User: The target is a heavy-metal-associated domain-containing protein from Eubacteriales. Where does this antibody Fv sit on it?

Target: MQKKFKIEVDCANCAAKIETAIKALPGVKNASVSFMAQKLLLEADDDKFDAVLKDAVKTAKKVEPDFEIEL

Starting Fv: VH: QVQLVQSGGGLVQPGGSLRVSCAASGFTLSDYTMDWVRQAPGKGFEWVGRSRRERSGFTTEYAASVRGRFTISRHTSEDLLYLELNTVKTEDTAVYFCARNTMMKSPSGNITYALDIWGQGTMVTVSS VL: DIQMTQSPSSVSASVGDRVIITCRASQGINSLLAWYQQKPGRAPRLLIYDASNLQSGVPSRFSGRGSGTEFTLTINSLQPEDFATYYCQQGYDRPRTFGGGTKVEIK

This is the structural model for those sequences.
Amino acid sequence: MQKKFKIEVDCANCAAKIETAIKALPGVKNASVSFMAQKLLLEADDDKFDAVLKDAVKTAKKVEPDFEIEL
Amino acid sequence: QVQLVQSGGGLVQPGGSLRVSCAASGFTLSDYTMDWVRQAPGKGFEWVGRSRRERSGFTTEYAASVRGRFTISRHTSEDLLYLELNTVKTEDTAVYFCARNTMMKSPSGNITYALDIWGQGTMVTVSS
Amino acid sequence: DIQMTQSPSSVSASVGDRVIITCRASQGINSLLAWYQQKPGRAPRLLIYDASNLQSGVPSRFSGRGSGTEFTLTINSLQPEDFATYYCQQGYDRPRTFGGGTKVEIK
Repeated sequence: MQKKFKIEVDCANCAAKIETAIKALPGVKNASVSFMAQKLLLEADDDKFDAVLKDAVKTAKKVEPDFEIEL
Repeated sequence: QVQLVQSGGGLVQPGGSLRVSCAASGFTLSDYTMDWVRQAPGKGFEWVGRSRRERSGFTTEYAASVRGRFTISRHTSEDLLYLELNTVKTEDTAVYFCARNTMMKSPSGNITYALDIWGQGTMVTVSS
Repeated sequence: DIQMTQSPSSVSASVGDRVIITCRASQGINSLLAWYQQKPGRAPRLLIYDASNLQSGVPSRFSGRGSGTEFTLTINSLQPEDFATYYCQQGYDRPRTFGGGTKVEIK
């Protein structure tokens, strides 16, 4: 399963750090965090997607405390 | 008419405190991240800090040069933004500007942020 | 911190001249550059965002170019109201940083 989400991140380097951290998470098949588009792309297995998404959001907020996402 | 009108400032001794105020008109201040930027006499600009918009919980961020000494706050019902300068140093002497940090969408669809509305500036002089 | 270097620091020009101002970043900032105009005793005014896009109300004689580390602001046919100081600002990383400014003076 692959989904895109609207996000808010105000620093291009912050987006890059979040992307690297999400890509390192268990169960993530693909991820991208685009500052220019303000989008998160996440790919994971269908049966694990919700758990992986929850971990991705938690990781993003740890890297950038004011990270916002529309779920 | 969208504008930012500043007040406060003046002369303060080293180690002292003072407050600069920024009032919004023509827009709702709580919808926007707001930056403080300073310009020392005859110099360029230095970013001081920001208060993020209400949707981001009004969280604040500060430049290393002022962290722990300056505080940014809001009076949300009055569309007021404040910068409190504490434990001031002579190197804090500058004109202080509030500026609206706005999401800009380019024709290509790219999103960036820029300071599209600036207050008129408030002079703060730190002198013994 | 990303350092922004502007050149020249000042330029003397006549009305009708073409003026080119350069901004260099200490590292790649993609297209995340803004240009501001400031007249003495006045608030800065946003001219250009994302390297090349004119802000609403900015005359078309202003144009911006560049990506990566090298950027230019061009004023085609300088007008009396364009005598001011111009600043670039990167929006790539925190803290946001500005160039040192370029003062455009009447010859």

Model: It covers the target's stretch from E8 to C14, the patch around F35 and M36, and the acidic segment beginning at E64. Numbering runs sequentially along each chain. All structures and binding effects here are computed, not measured.

User: VH G109 grazes target M36, while VL Y92 packs on target A12 and makes backbone hydrogen bonds with A12 and N13. Would I regret ordering VH G109D/VL Y92D?

Model: Probably; predicted binding gets worse. No reliable pose emerges, so contacts cannot explain it, though extra negative charge may suit this acidic site poorly.

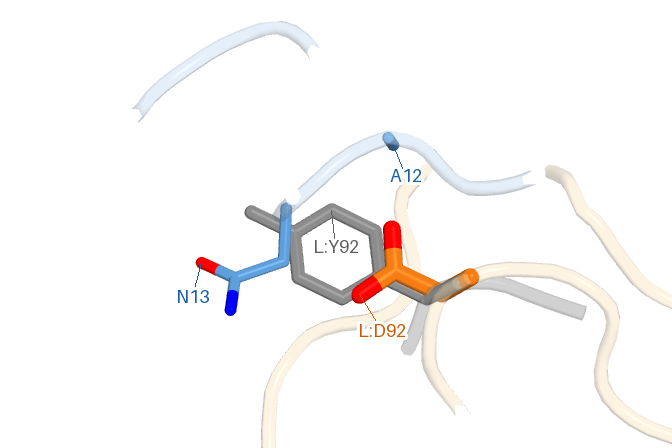
VL Y92D beside target A12 and N13, with the old side chain gray, the new orange and target residues blue. Here and below, any dashes link polar atoms that lie close in one sampled model; a bond that most other predictions lack is treated as absent in the text.

User: VH R55 forms a salt bridge with target E70; VL G91 has no stable contact. Does VH R55V/VL G91A impair binding?

Model: No, predicted binding stays about level. Valine brushes target E68, alanine brushes D10 and F35, and VH I111 gains packing on target M36. The E70 bridge appears dispensable.

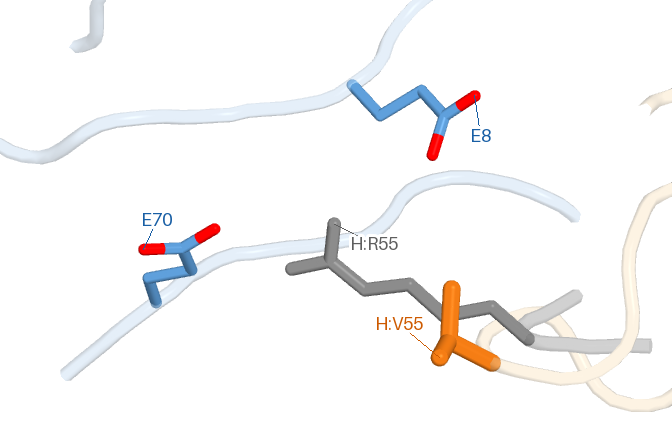
VH R55V with target E8 and E70.

User: VH R52 pairs with target D10 and D66, and VH G109 skims target M36. What does VH R52Y/G109M do to affinity?

Model: Nothing meaningful is predicted. Tyrosine packs against and hydrogen-bonds to target D66, while VL R96 gains a salt bridge to target D10, perhaps compensating. Methionine still only skims M36.

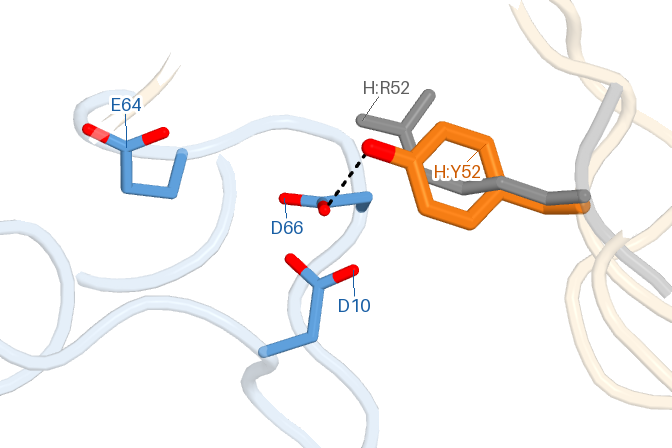
VH R52Y with target D10, E64 and D66.

User: VH N101 lacks a steady contact; VH Y113 rests on target D10 and F35. Which way does VH N101F/Y113W move binding?

Model: Upward in the predictions, making this the parent. Phenylalanine packs on target D10, tryptophan adds V9 to tyrosine's contacts, and VH R53 gains a bridge to target E68. The larger aromatics probably fill the interface better, though their contributions cannot be separated.

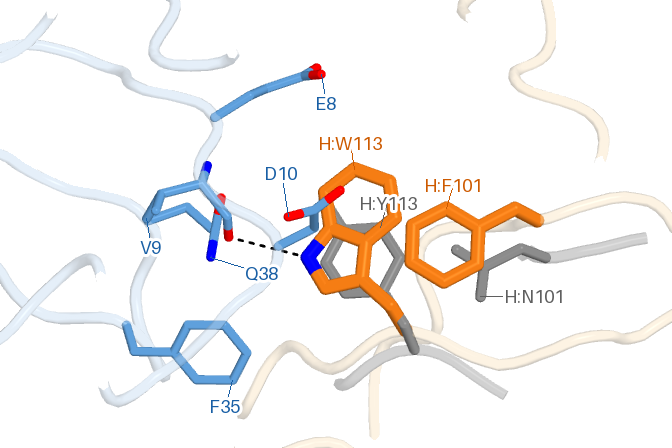
VH N101F/Y113W with target E8, V9, D10, F35 and Q38.

User: VH N110 packs on target M36, and VL G91 now lightly touches target D10, C11 and A12. Does VH N110I/VL G91L do anything?

Model: Yes, it weakens predicted binding. Isoleucine keeps the M36 contact, leucine grazes target A12 and F35, and VH T59 and VL R96 gain polar contacts. These changes don't explain the loss.

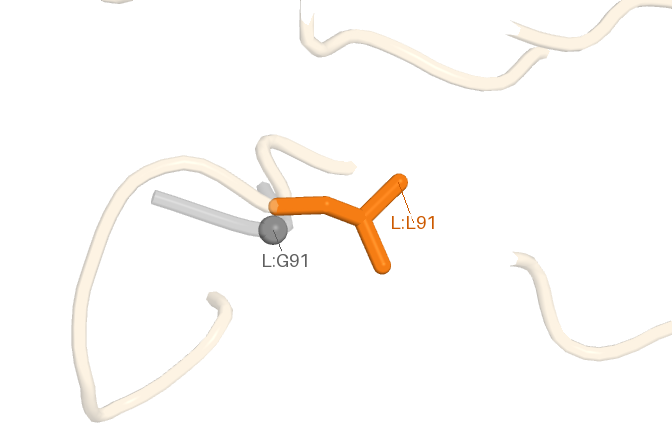
Close-up of VL G91L, with no target residue near enough to draw.

User: In this parent, VH R52 bridges to target D66, and VH R53 to target E8 and E68. Is binding impaired by VH R52I/R53T?

Model: Yes, it is predicted to suffer. Isoleucine packs on D66 and threonine hydrogen-bonds to E68, but their salt bridges are gone. Removing two positive charges facing carboxylates is the likely cost.

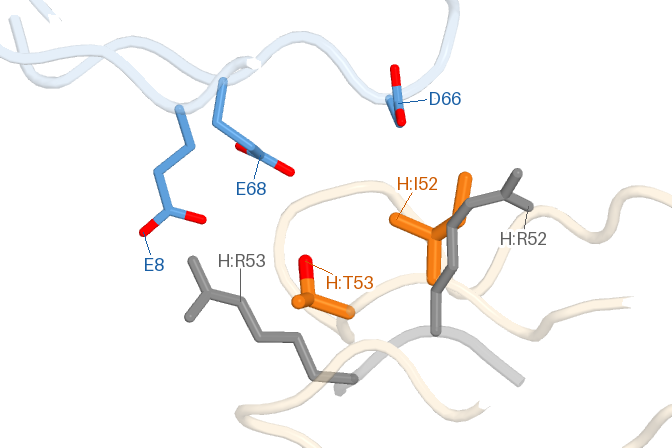
VH R52I/R53T with target E8, D66 and E68.

User: VL D50 grazes target M36; VL Y92 packs on and hydrogen-bonds with target A12 and N13. Is VL D50G/Y92D an order I'd regret?

Model: Probably, as modelled binding declines. Glycine has no lasting contact, and aspartate keeps the backbone hydrogen bonds but loses the packing. That suggests the ring matters, although Y92D again has a partner substitution.

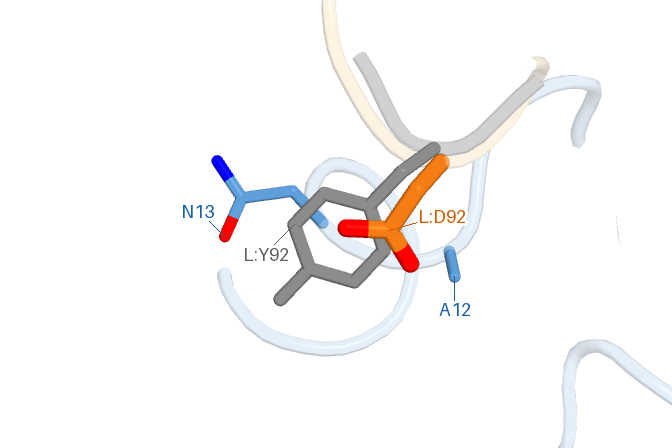
VL Y92D with target A12 and N13.

User: VH F101 packs on target D10. VH I111 packs on target Q38 and shares a backbone hydrogen bond with M36. Does VH F101N/I111S impair binding?

Model: Yes, according to the predictions. Serine retains both contacts, but asparagine leaves D10, and VL Y92 loses its hold on target N13. Reduced hydrophobic packing at either substituted position could be responsible.

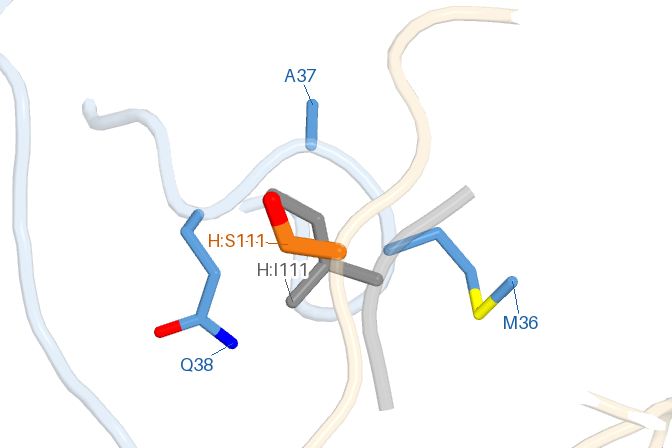
VH I111S with target M36, A37 and Q38.

User: VL Y92 lies against target A12 and N13, and VL R96 hydrogen-bonds to the target D10 backbone. What does VL Y92N/R96Y do to affinity?

Model: It lowers predicted affinity. Asparagine keeps only the N13 backbone bond, and tyrosine merely brushes D10 and C11. VH R52 gains salt bridges, but VH R53, R55 and S56 lose their bonds to target E68. Weaker anchoring by VL may shift the whole interface.

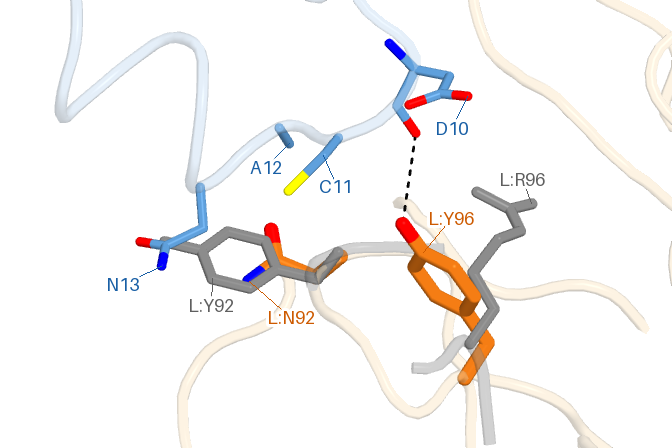
VL Y92N/R96Y with target D10, C11, A12 and N13.

User: VH R52 pairs with target D66; VL D93 packs on and hydrogen-bonds to target N13. Which direction does binding take with VH R52K/VL D93S?

Model: No real shift is predicted. Lysine preserves the salt bridge and packing, while serine only grazes target C11 and N13. The aspartate's hydrogen bond seems to contribute little.

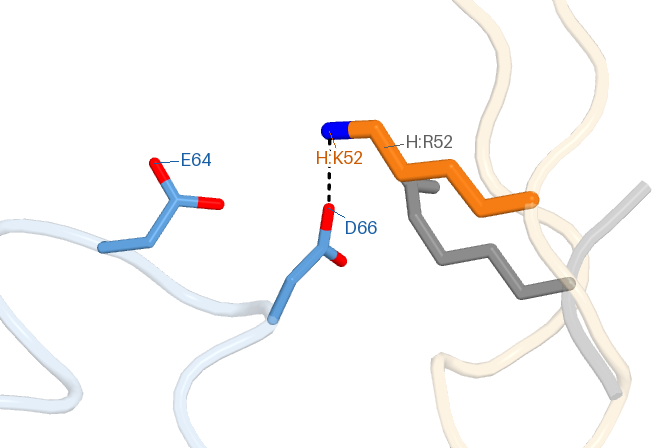
VH R52K with target E64 and D66.

User: VH S56 hydrogen-bonds to target E68, and VL S31 skims target M36. Does VH S56T/VL S31N change binding at all?

Model: Not really; it is neutral in the model. Threonine trades that bond for packing on target D66, perhaps an even exchange, and asparagine makes no regular contact.

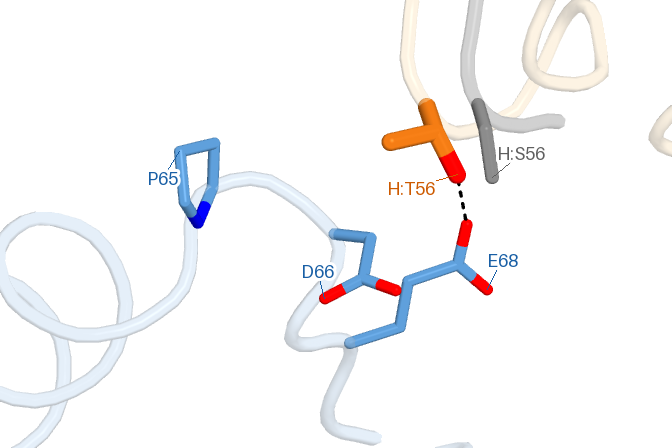
VH S56T with target P65, D66 and E68.

User: VL S31 skims target M36, while VL R94 bridges to target D10, E64 and D66. Is binding impaired by VL S31A/R94H?

Model: No, it is predicted to hold, and the parent stays. Alanine loses the faint contact. Histidine hydrogen-bonds to D10 and packs on target C11, which may offset the missing salt bridges.

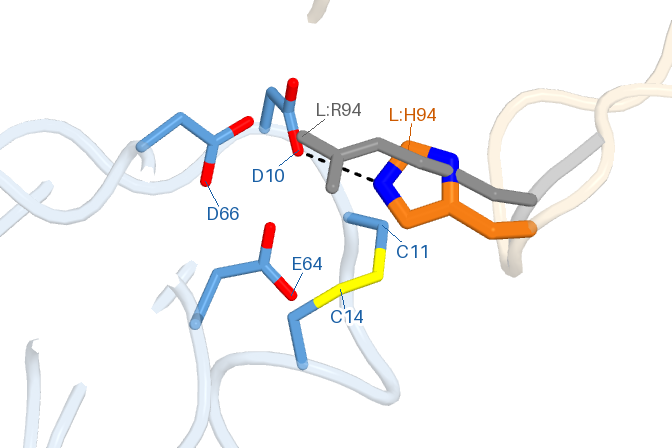
VL R94H with target D10, C11, C14, E64 and D66.

User: VH I111 contacts target Q38 and the M36 backbone; VH T112 has no steady partner. Would I regret ordering VH I111V/T112S?

Model: No, predicted binding improves, and this becomes the parent. Valine still packs on Q38, though without a steady backbone bond here, and serine has no partner either. The contacts leave the gain unexplained.

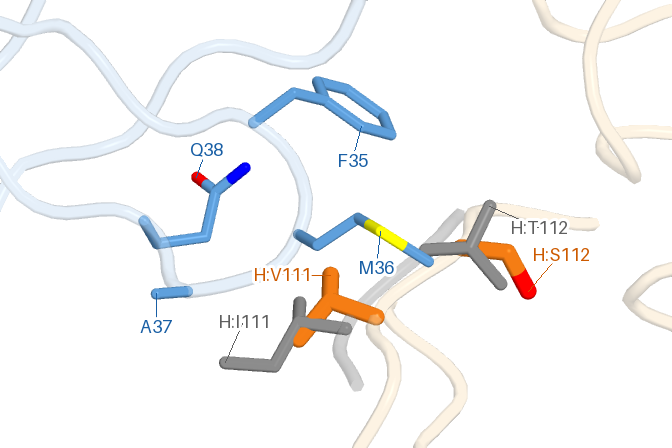
VH I111V/T112S with target F35, M36, A37 and Q38.

User: Neither VH M103 nor VL S31 consistently touches the target in this parent. Does VH M103R/VL S31T impair binding?

Model: No, it strengthens predicted binding and is carried forward. Arginine forms a salt bridge with target E8, VH W113 gains packing there, and threonine grazes target M36. An unfavorable approach between VH E61 and target D66 also disappears. Better charge matching is the likeliest reason, though neither substitution is tested alone.

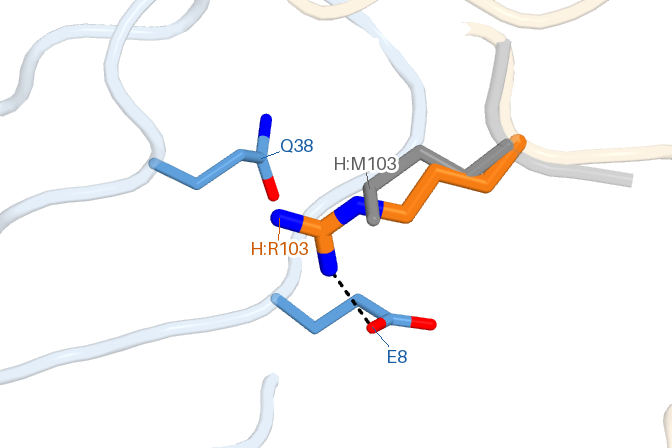
VH M103R with target E8 and Q38.

User: VH R55 packs on and pairs with target E68; VH N110 rests on target M36. What does VH R55N/N110L do to affinity?

Model: Predicted affinity falls. Asparagine only brushes E68, while leucine stays on M36. The lost bridge may matter, but R55V was tolerated in an earlier parent, and both trials placing a hydrophobic residue at VH 110 fare worse.

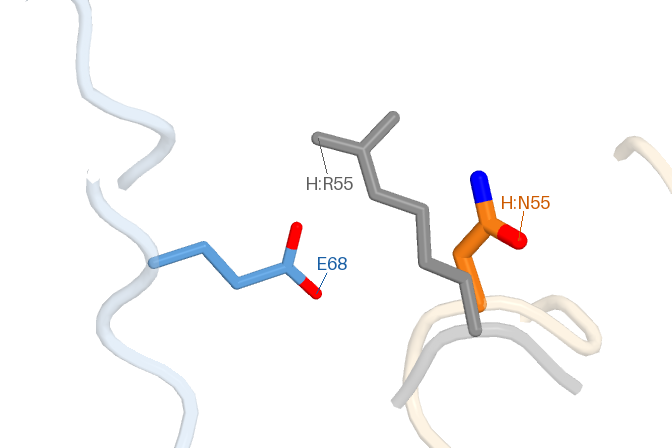
VH R55N with target E68.

User: Which design comes out best?

Model: The one carrying VH N101F/M103R/I111V/T112S/Y113W and VL S31T. Its predicted binding is far better than the start's, with moderate confidence in the interface.

Final Fv: VH: QVQLVQSGGGLVQPGGSLRVSCAASGFTLSDYTMDWVRQAPGKGFEWVGRSRRERSGFTTEYAASVRGRFTISRHTSEDLLYLELNTVKTEDTAVYFCARFTRMKSPSGNVSWALDIWGQGTMVTVSS VL: DIQMTQSPSSVSASVGDRVIITCRASQGINTLLAWYQQKPGRAPRLLIYDASNLQSGVPSRFSGRGSGTEFTLTINSLQPEDFATYYCQQGYDRPRTFGGGTKVEIK

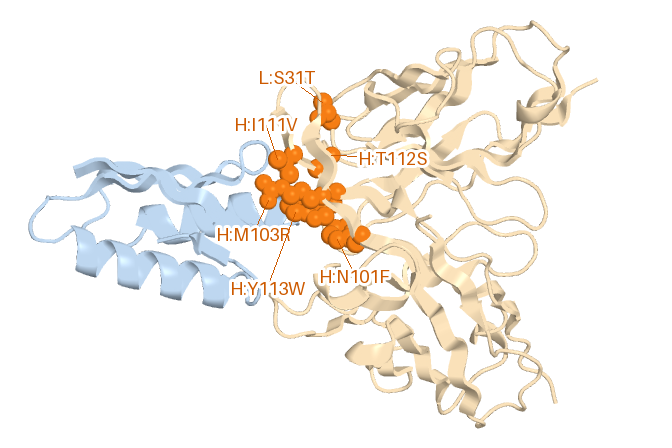
The final complex, with the target pale blue, the binder pale orange and side chains differing from the start as orange spheres.

User: What does this target want from a binder?

Model: The predictions favor positive charge facing its acidic residues: VH R50 at target D10, VH R52 at D66, VH R53 and R103 at E8, and VH R53 and R55 at E68. Some bridges are negotiable, since VH 52 tolerates lysine or tyrosine and VL 94 tolerates histidine.

They also favor aromatic packing, with VH F101 on target D10, VH W113 across E8 to D10 and F35, and VL Y92 on A12 and N13. VH V111 suits target Q38 and regains its backbone bond to M36 in the final model.

They disfavor small polar replacements for VL Y92, removing VH R52 and R53 together, and hydrophobic replacements for VH N110. Every trial pairs two substitutions, so these single-position preferences remain inferences.